Binding the surface of a RelE/StbE toxin

A protein surface that mixes charged and nonpolar groups poses a double problem: a partner must cover the nonpolar patches without burying charges unpaired. The target here, a bacterial type II toxin-antitoxin mRNA interferase toxin of the RelE/StbE family, presents such a surface to a helical minibinder of 94 residues. All structures and binding outcomes below are computational estimates, and none has been measured.

Target sequence: MEFFPEAISDLKKVEKSVALRVLNKLKWISENFSEITPESLTGKLKGLFKLRVGNWRVIYSVDRKKKVIKIYMVAHRSKIYKF

Starting binder: SEEEEQEEQEREMMDDLGFLAGHVRDLVREFRAGARSRRYYVREARRLLYILSVAERSLEEEEAEGPLTPTQARVLRITRRLMRILRAILRALQ

Folding the sequences together gives this model.
């Protein structure tokens, strides 16, 4: 797993129990990506996926050649803008 | 049904856009307040720009294959607006 520096900062702001749940789920995805169908962020995007952990969302991508996931953002749903 | 699946996909797309728009709004508020370092704003704006650019590319590829639905077109317009806001922040910090 590779983290954008901003995603590391995001995780430091999250309650420890939530951060551990996020990391455990991301570890599982990283180990099993070839066998799952991850949820795309906005339709059928090229490599951007979302993971939901309670009211928290994680935005990540997968580099299938390097077999690595990259974590871009961790944030709470309460920040959702209503259009 | 296919109609229900399309409606659900578009609802999720609007929710995801709302999630990203909320982060842009918060970044703008912090930027106007001067609450963080210049480096923080540059890094956050670049992160959000990257994510939004992927969304923009995906919708442009869809548009090349046929007309976008009204919701897809709205998402693309809002995505581009958010990207312009983030670029303006970066320009101001040059």
């Amino acid at each position: 797993m590779e983290f954008f520096p901003e995603a590391i900062s995001d995780l430091k702001k999250v309650e420890k129990s939530v951060a551990l749940r996020v990391l455990n789920k991301l570890k599982w995805i990283s180990e099993n990506f070839s066998e799952i169908t991850p949820e795309s962020l906005t339709g059928k995007l090229k490599g951007l996926f979302k993971l939901r952990v309670g009211n928290w969302r994680v935005i990540y991508s997968v580099d299938r050649k390097k077999k690595v996931i990259k974590i871009y953002m961790v944030a709470h749903r309460s920040k959702i803008y209503k259009f | 049904s296919e109609e229900e699946e399309q409606e659900e996909q578009e609802r999720e797309m609007m929710d995801d856009l709302g999630f990203l728009a909320g982060h842009v709004r918060d970044l703008v508020r912090e930027f106007r307040a001067g609450a963080r370092s210049r480096r923080y704003y540059v890094r956050e704006a670049r992160r959000l720009l990257y994510i939004l650019s992927v969304a923009e590319r995906s919708l442009e590829e869809e548009e090349a294959e046929g007309p976008l639905t009204p919701t897809q077109a709205r998402v693309l317009r809002i995505t581009r607006r958010l990207m312009r806001i983030l670029r303006a922040i970066l320009r101001a910090l040059q």

Each design alters the working design, meaning the best binder so far. Changed residues always belong to the binder, and the residues they touch belong to the target.

The first design changes Met14 to Ile, Gly18 to Ala and Phe19 to Asp. Met14 rests on target Phe83, Gly18 shares a backbone hydrogen bond with Tyr81, and Phe19 lies against Arg57, Ile59, Met73, Ala75 and Ile80. If these changes go ahead, the working design is predicted to remain the better binder. Ile14 and Ala18 touch Phe83, but the backbone bond disappears and Asp19 only grazes the target. Losing either that bond or the nonpolar cover could be responsible.

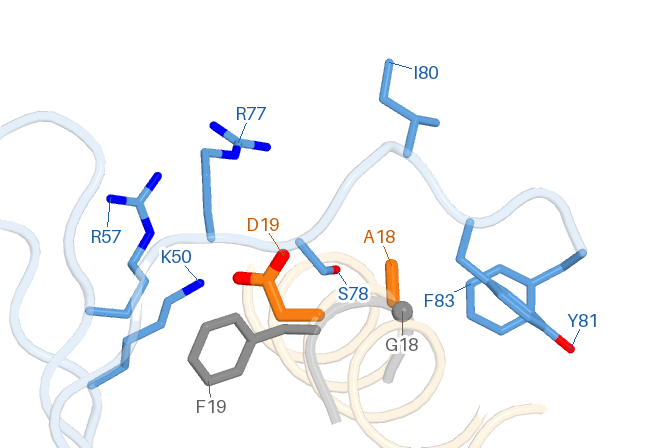
Phe19 to Asp and Gly18 to Ala, with old side chains gray, new ones orange, and target residues, including Arg57, Tyr81 and Phe83, blue. These views use one predicted model apiece and draw its polar contacts as dashes; only those that persist from model to model count as bonds in the text.

The next design changes His23 to Tyr, where the first helix meets target Met73, Ala75 and Lys79. The binder carrying it is expected to match the working design. Tyrosine keeps those neighbors and hydrogen bonds to the Val74 backbone, but binder Phe19 leaves Ile59 and Met73, perhaps canceling the gain.

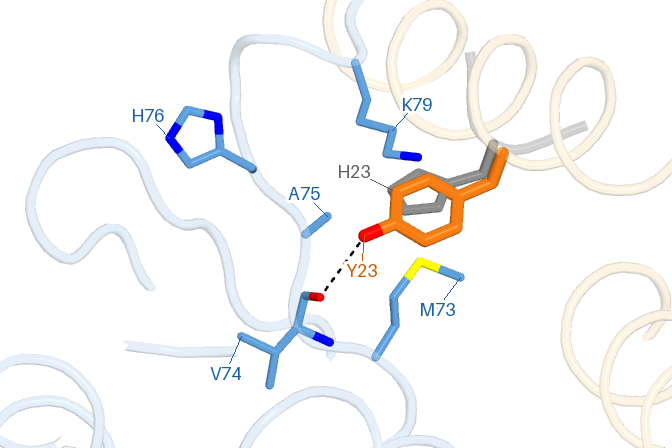
His23 to Tyr beside target Met73, Val74 and Lys79.

In the third helix, Arg74 to Trp replaces a residue that brushes target Phe83. With tryptophan in place, predicted binding is about equal. The indole settles against Phe83 as binder Met14 loses it, suggesting an even exchange.

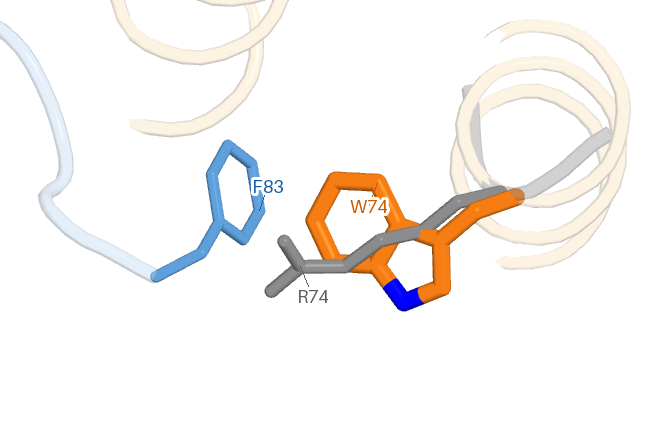
Arg74 to Trp with target Phe83.

Glu12 to Ala removes a negative charge near target Glu39. Should this change be made, modeled recognition continues essentially unaltered. Alanine merely skims Lys50, and any repulsion it relieves is probably small.

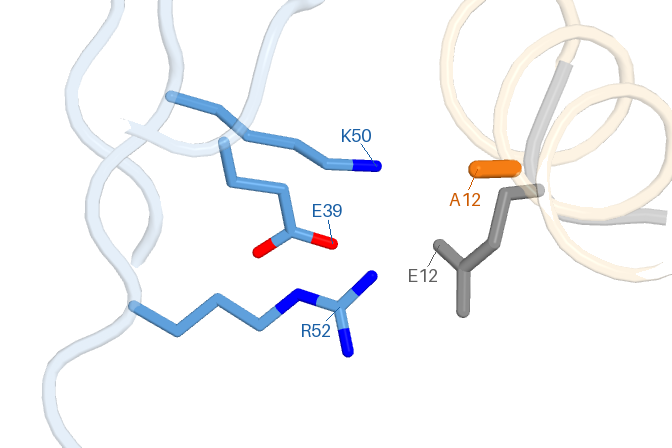
Glu12 to Ala with target Glu39, Lys50 and Arg52.

Phe19 to Tyr, Arg25 to Glu and Ala55 to Val come together. Phe19 covers the patch around target Ala75, Arg25 leans on Tyr81, and Ala55 lightly touches Thr42 and Leu45. If all three go ahead, the working design is matched in predicted binding. Tyr19 trades Ile59 and Met73 for His76 and Arg77, Glu25 retains Tyr81, and Val55 takes over Thr42 from binder Met13. Contact seems simply redistributed.

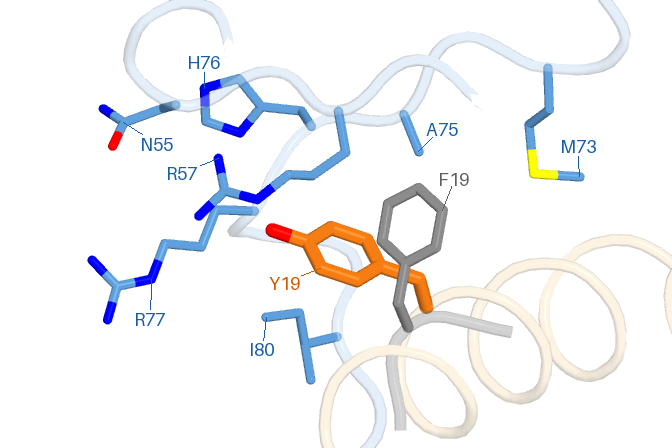
Phe19 to Tyr among target Arg57, Ala75, His76 and Arg77.

Phe19 to Leu, made alone, puts a branched aliphatic side chain on that same patch. This binder is predicted to outperform the working design by a wide margin, and replaces it. Leucine keeps target Arg57, Ala75 and Ile80, while binder Asp15 gains a salt bridge to Lys82. A smaller nonpolar group may let the helix sit more comfortably against the target's C-terminal loop.

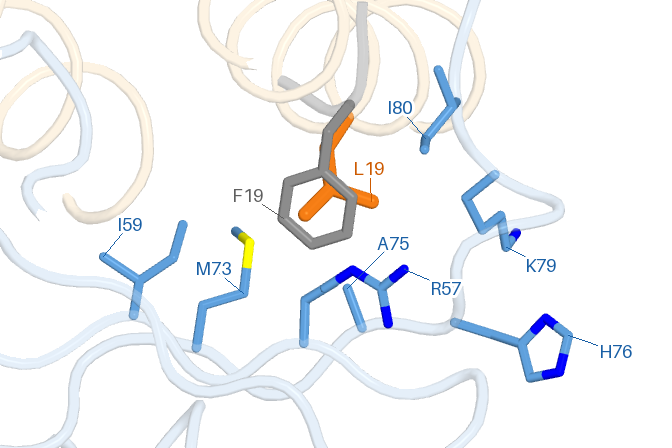
Phe19 to Leu among target Arg57, Ala75 and Ile80.

The following design combines Leu19 to Phe, Ile51 to Met and Pro70 to Ala. Leu19 holds the contacts just described, Ile51 meets target Tyr72 and Met73, and Pro70 has no stable partner. With these in place, the binder is expected to underperform the working design. Met51 adds Ile59 and Ala70 stays unengaged, while Phe19 moves toward Met73 and the bridge from binder Asp15 disappears. This fits a preference for leucine without isolating it.

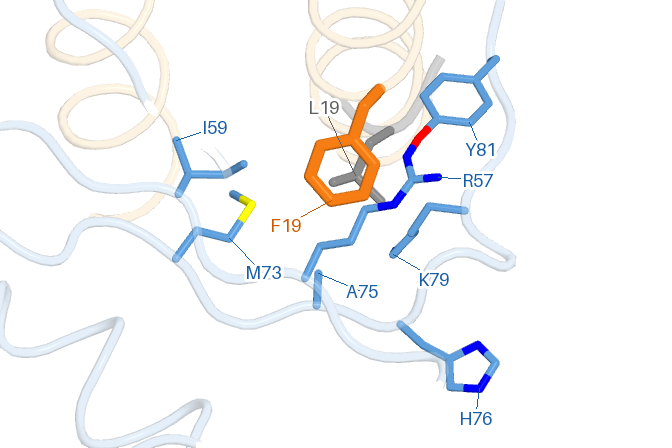
Leu19 to Phe with target Ile59, Met73, Ala75 and Lys79.

Glu44 to Gln neutralizes a second-helix residue that scarcely reaches target Glu6. Should it be made, computed recognition stays much the same. Glutamine lies against Glu6, and binder Ile51 loses Tyr72. The charge here apparently matters little.

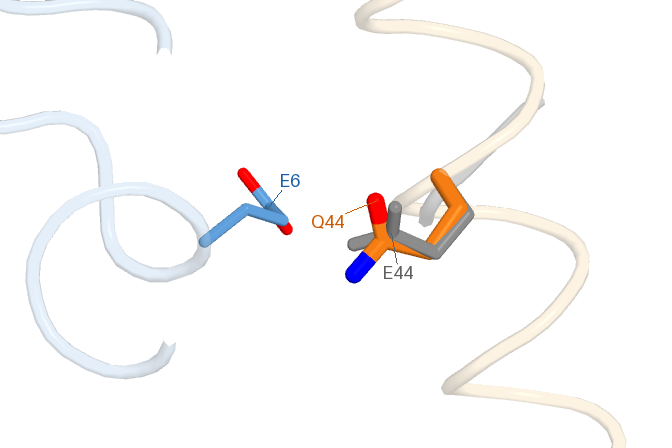
Glu44 to Gln beside target Glu6.

Next come Asp16 to Glu, Tyr50 to Thr and Ala55 to Met. Asp16 touches target Leu41 and pairs with Lys50, Tyr50 hydrogen bonds to Tyr72, and Ala55 grazes Thr42. If these go ahead, predicted binding roughly equals that of the working design. Glu16 meets Leu48 and Ile59, Thr50 meets Phe4, and Met55 reaches Leu48. Binder Asp15 switches from Lys82 to Lys50, possibly compensating for the lost pairing.

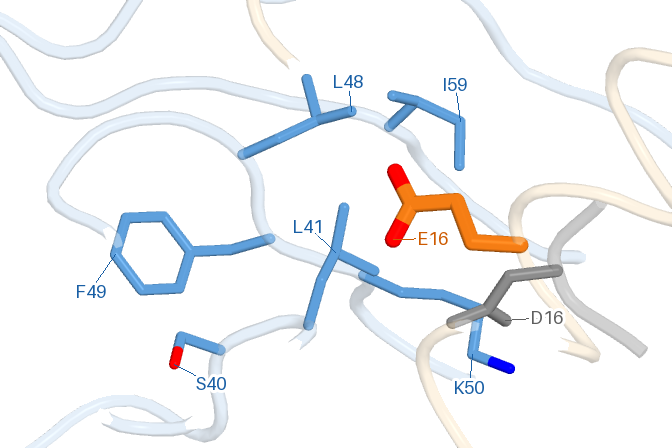
Asp16 to Glu with target Leu41, Leu48, Lys50 and Ile59.

Gln72 to Glu adds charge at a binder position with no lasting target contact. With it in place, the binder is predicted to match the working design. Glu72 bridges to target Lys44 while binder Asp15 releases Lys82, so one ion pair may offset the other.

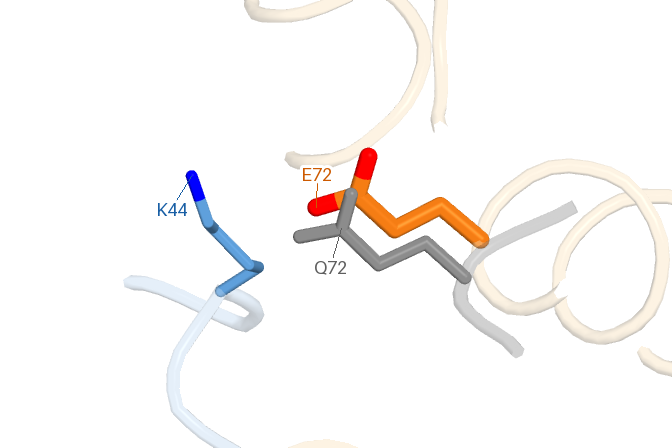
Gln72 to Glu with target Lys44.

Another design joins His23 to Asn, Tyr50 to Ala and Ile51 to Met. His23 contacts target Met73, Ala75 and Lys79, Tyr50 bonds to Tyr72, and Ile51 rests on Tyr72 and Met73. Should these changes be made, recognition is predicted to improve, and all three enter the working design. Asn23 keeps Met73, Ala50 meets Phe4, and Met51 extends to Ile59. Binder Leu19 adds Ile59 and Lys79, and binder Ser58 hydrogen bonds to Thr42. Smaller residues and a flexible methionine may together allow closer seating.

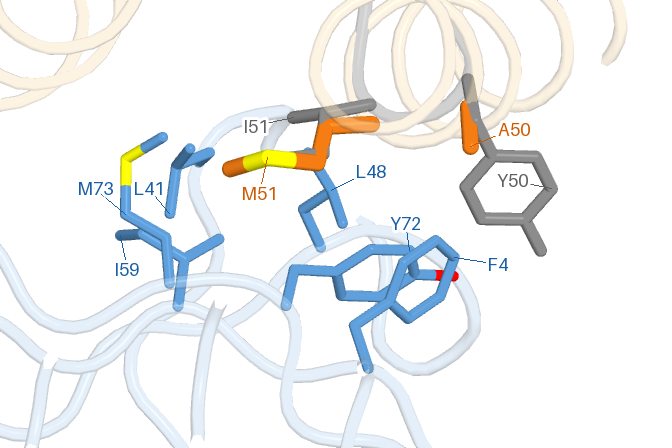
Ile51 to Met and Tyr50 to Ala with target Phe4, Ile59, Tyr72 and Met73.

Asp16 to Glu, Leu19 to Ala and Met51 to Trp alter a partner of target Lys50 and the residues that converge on Ile59. If they go ahead, the working design is expected to be by far the better binder. The variant has no reliable modeled placement, so contacts cannot explain the result. A cavity at position 19 and crowding at 51 are plausible.

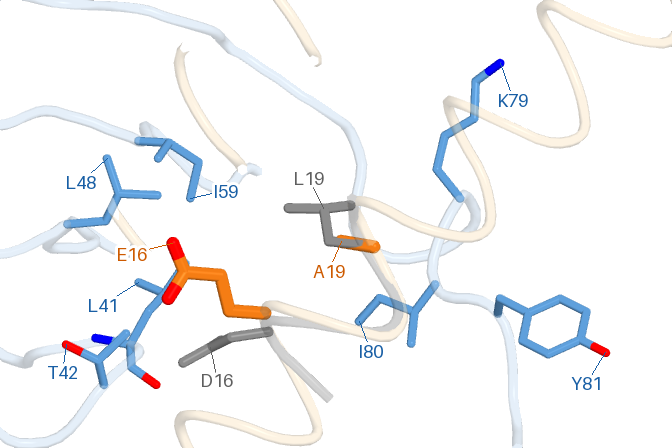
Leu19 to Ala and Asp16 to Glu, overlaid on the working design's pose near target Leu41, Ile59 and Ile80.

Asn23 to His and Met51 to Ile restore earlier residues at positions touching target Met73, while Glu62 to Leu replaces a neighbor of Lys44. The binder carrying them performs about as well as the working design in the prediction. His23 regains Lys79, Ile51 exchanges Ile59 for Leu48, and Leu62 hardly reaches Lys44. The retained Ala50 may therefore matter to the earlier gain, although the change at 62 clouds that inference.

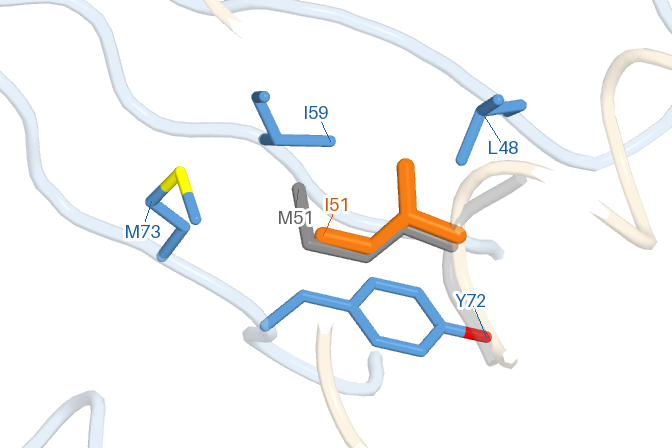
Met51 to Ile with target Leu48, Ile59, Tyr72 and Met73.

Glu12 to Gly, Met14 to Leu and Gln72 to His follow. Glu12 now forms salt bridges with target Lys50 and Arg52, Met14 rests on Phe83, and Gln72 brushes Thr42. With these in place, predicted binding falls far below that of the working design. Gly12 cannot form the bridges, Leu14 only skims Phe83, and His72 finds no steady partner. Lost pairing, looser packing and glycine's low helix propensity could all contribute.

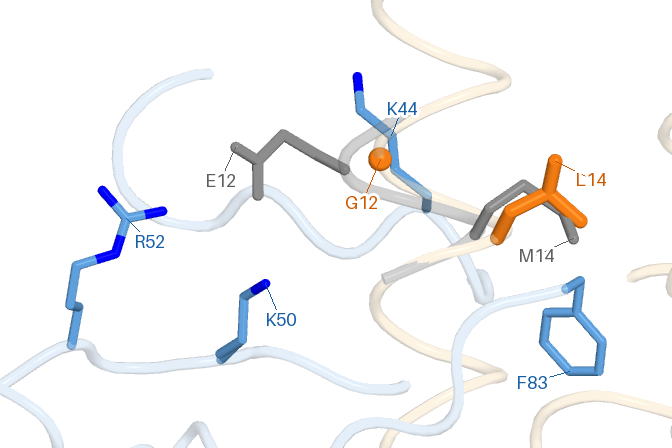
Glu12 to Gly and Met14 to Leu with target Lys50, Arg52 and Phe83.

Met51 to Ser, Val54 to Ile and Ser58 to Lys run along the second helix. Met51 covers target Ile59, Tyr72 and Met73, Val54 touches Gly47 and Leu48, and Ser58 bonds to Thr42. Should they be made, modeled recognition deteriorates sharply. Ser51 meets only Leu48 and Tyr72, Ile54 adds Tyr72, and Lys58 leaves Thr42 for Lys46 and Gly47. Likely costs include uncovered nonpolar surface and a positive charge beside a lysine-rich loop.

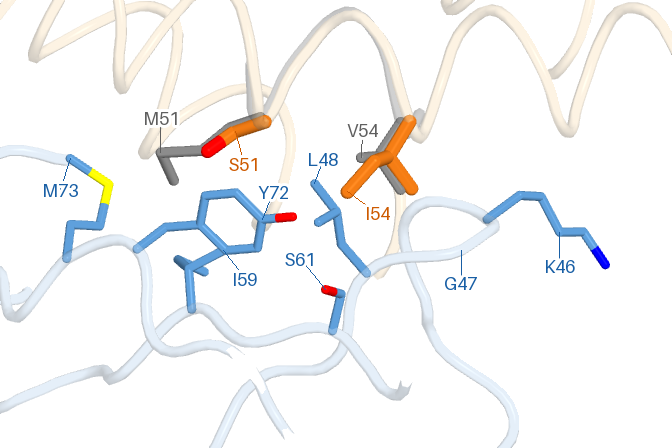
Val54 to Ile and Met51 to Ser with target Gly47, Leu48, Ile59 and Tyr72.

Leu17 to Pro, Ala55 to Met and Arg74 to Tyr span all three helices. Leu17 lies against target Phe83, which Arg74 grazes, and Ala55 lightly touches Thr42 and Leu48. If these go ahead, the working design is predicted to bind better than the variant. Pro17 retains Phe83, Tyr74 remains marginal, and Met55 reaches Leu48, but the binder shifts and its Asp16 loses packing against Leu41 and Lys50. Proline, lacking an amide hydrogen, may distort the first helix.

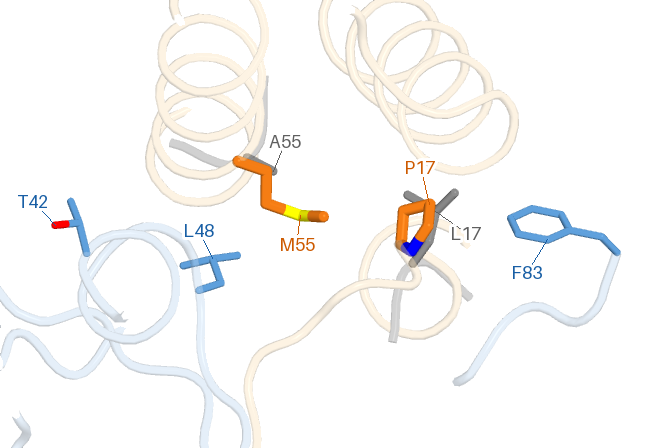
Leu17 to Pro and Ala55 to Met with target Thr42, Leu48 and Phe83.

The best design overall carries Phe19 to Leu, His23 to Asn, Tyr50 to Ala and Ile51 to Met. Its interface is modeled with confidence, and its predicted binding is far better than that of the start.

Final binder: SEEEEQEEQEREMMDDLGLLAGNVRDLVREFRAGARSRRYYVREARRLLAMLSVAERSLEEEEAEGPLTPTQARVLRITRRLMRILRAILRALQ

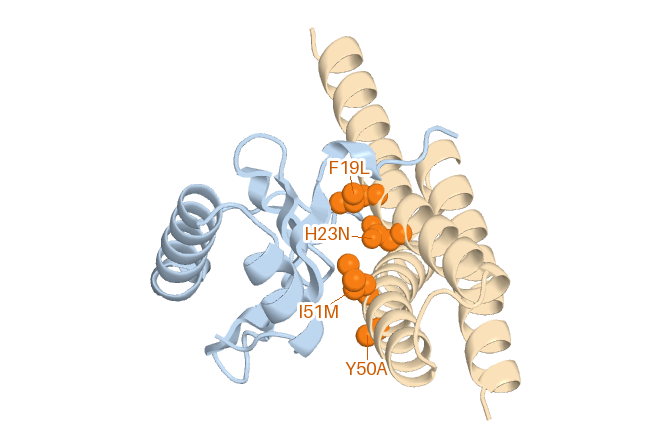
The final complex, with the target pale blue, the binder pale orange and side chains that differ from the start as orange spheres.

The predictions favor a medium-sized aliphatic residue at binder position 19, where leucine gives the only gain traced to a single change. Nearby, Gly18 bonds to the backbone of target Tyr81, while nonpolar binder residues 14, 17, 21 and 78 surround Phe83. On the second helix, the favored combination is a small residue at 50, facing target Phe4, and methionine or isoleucine at 51, facing Tyr72 and Met73. Position 23 accepts asparagine or histidine.

Around this core, the favored design pairs its acidic residues 12, 15, 16, 26 and 61 with the target's basic side chains, its Arg43 and Arg47 with target Glu6 and Asp10, and its Ser58 with target Thr42. Extra peripheral contacts bring little predicted benefit. The predictions disfavor combinations that put aspartate or alanine at 19, serine or tryptophan at 51, lysine at 58, glycine at 12 or proline at 17, although none of these changes is tested alone.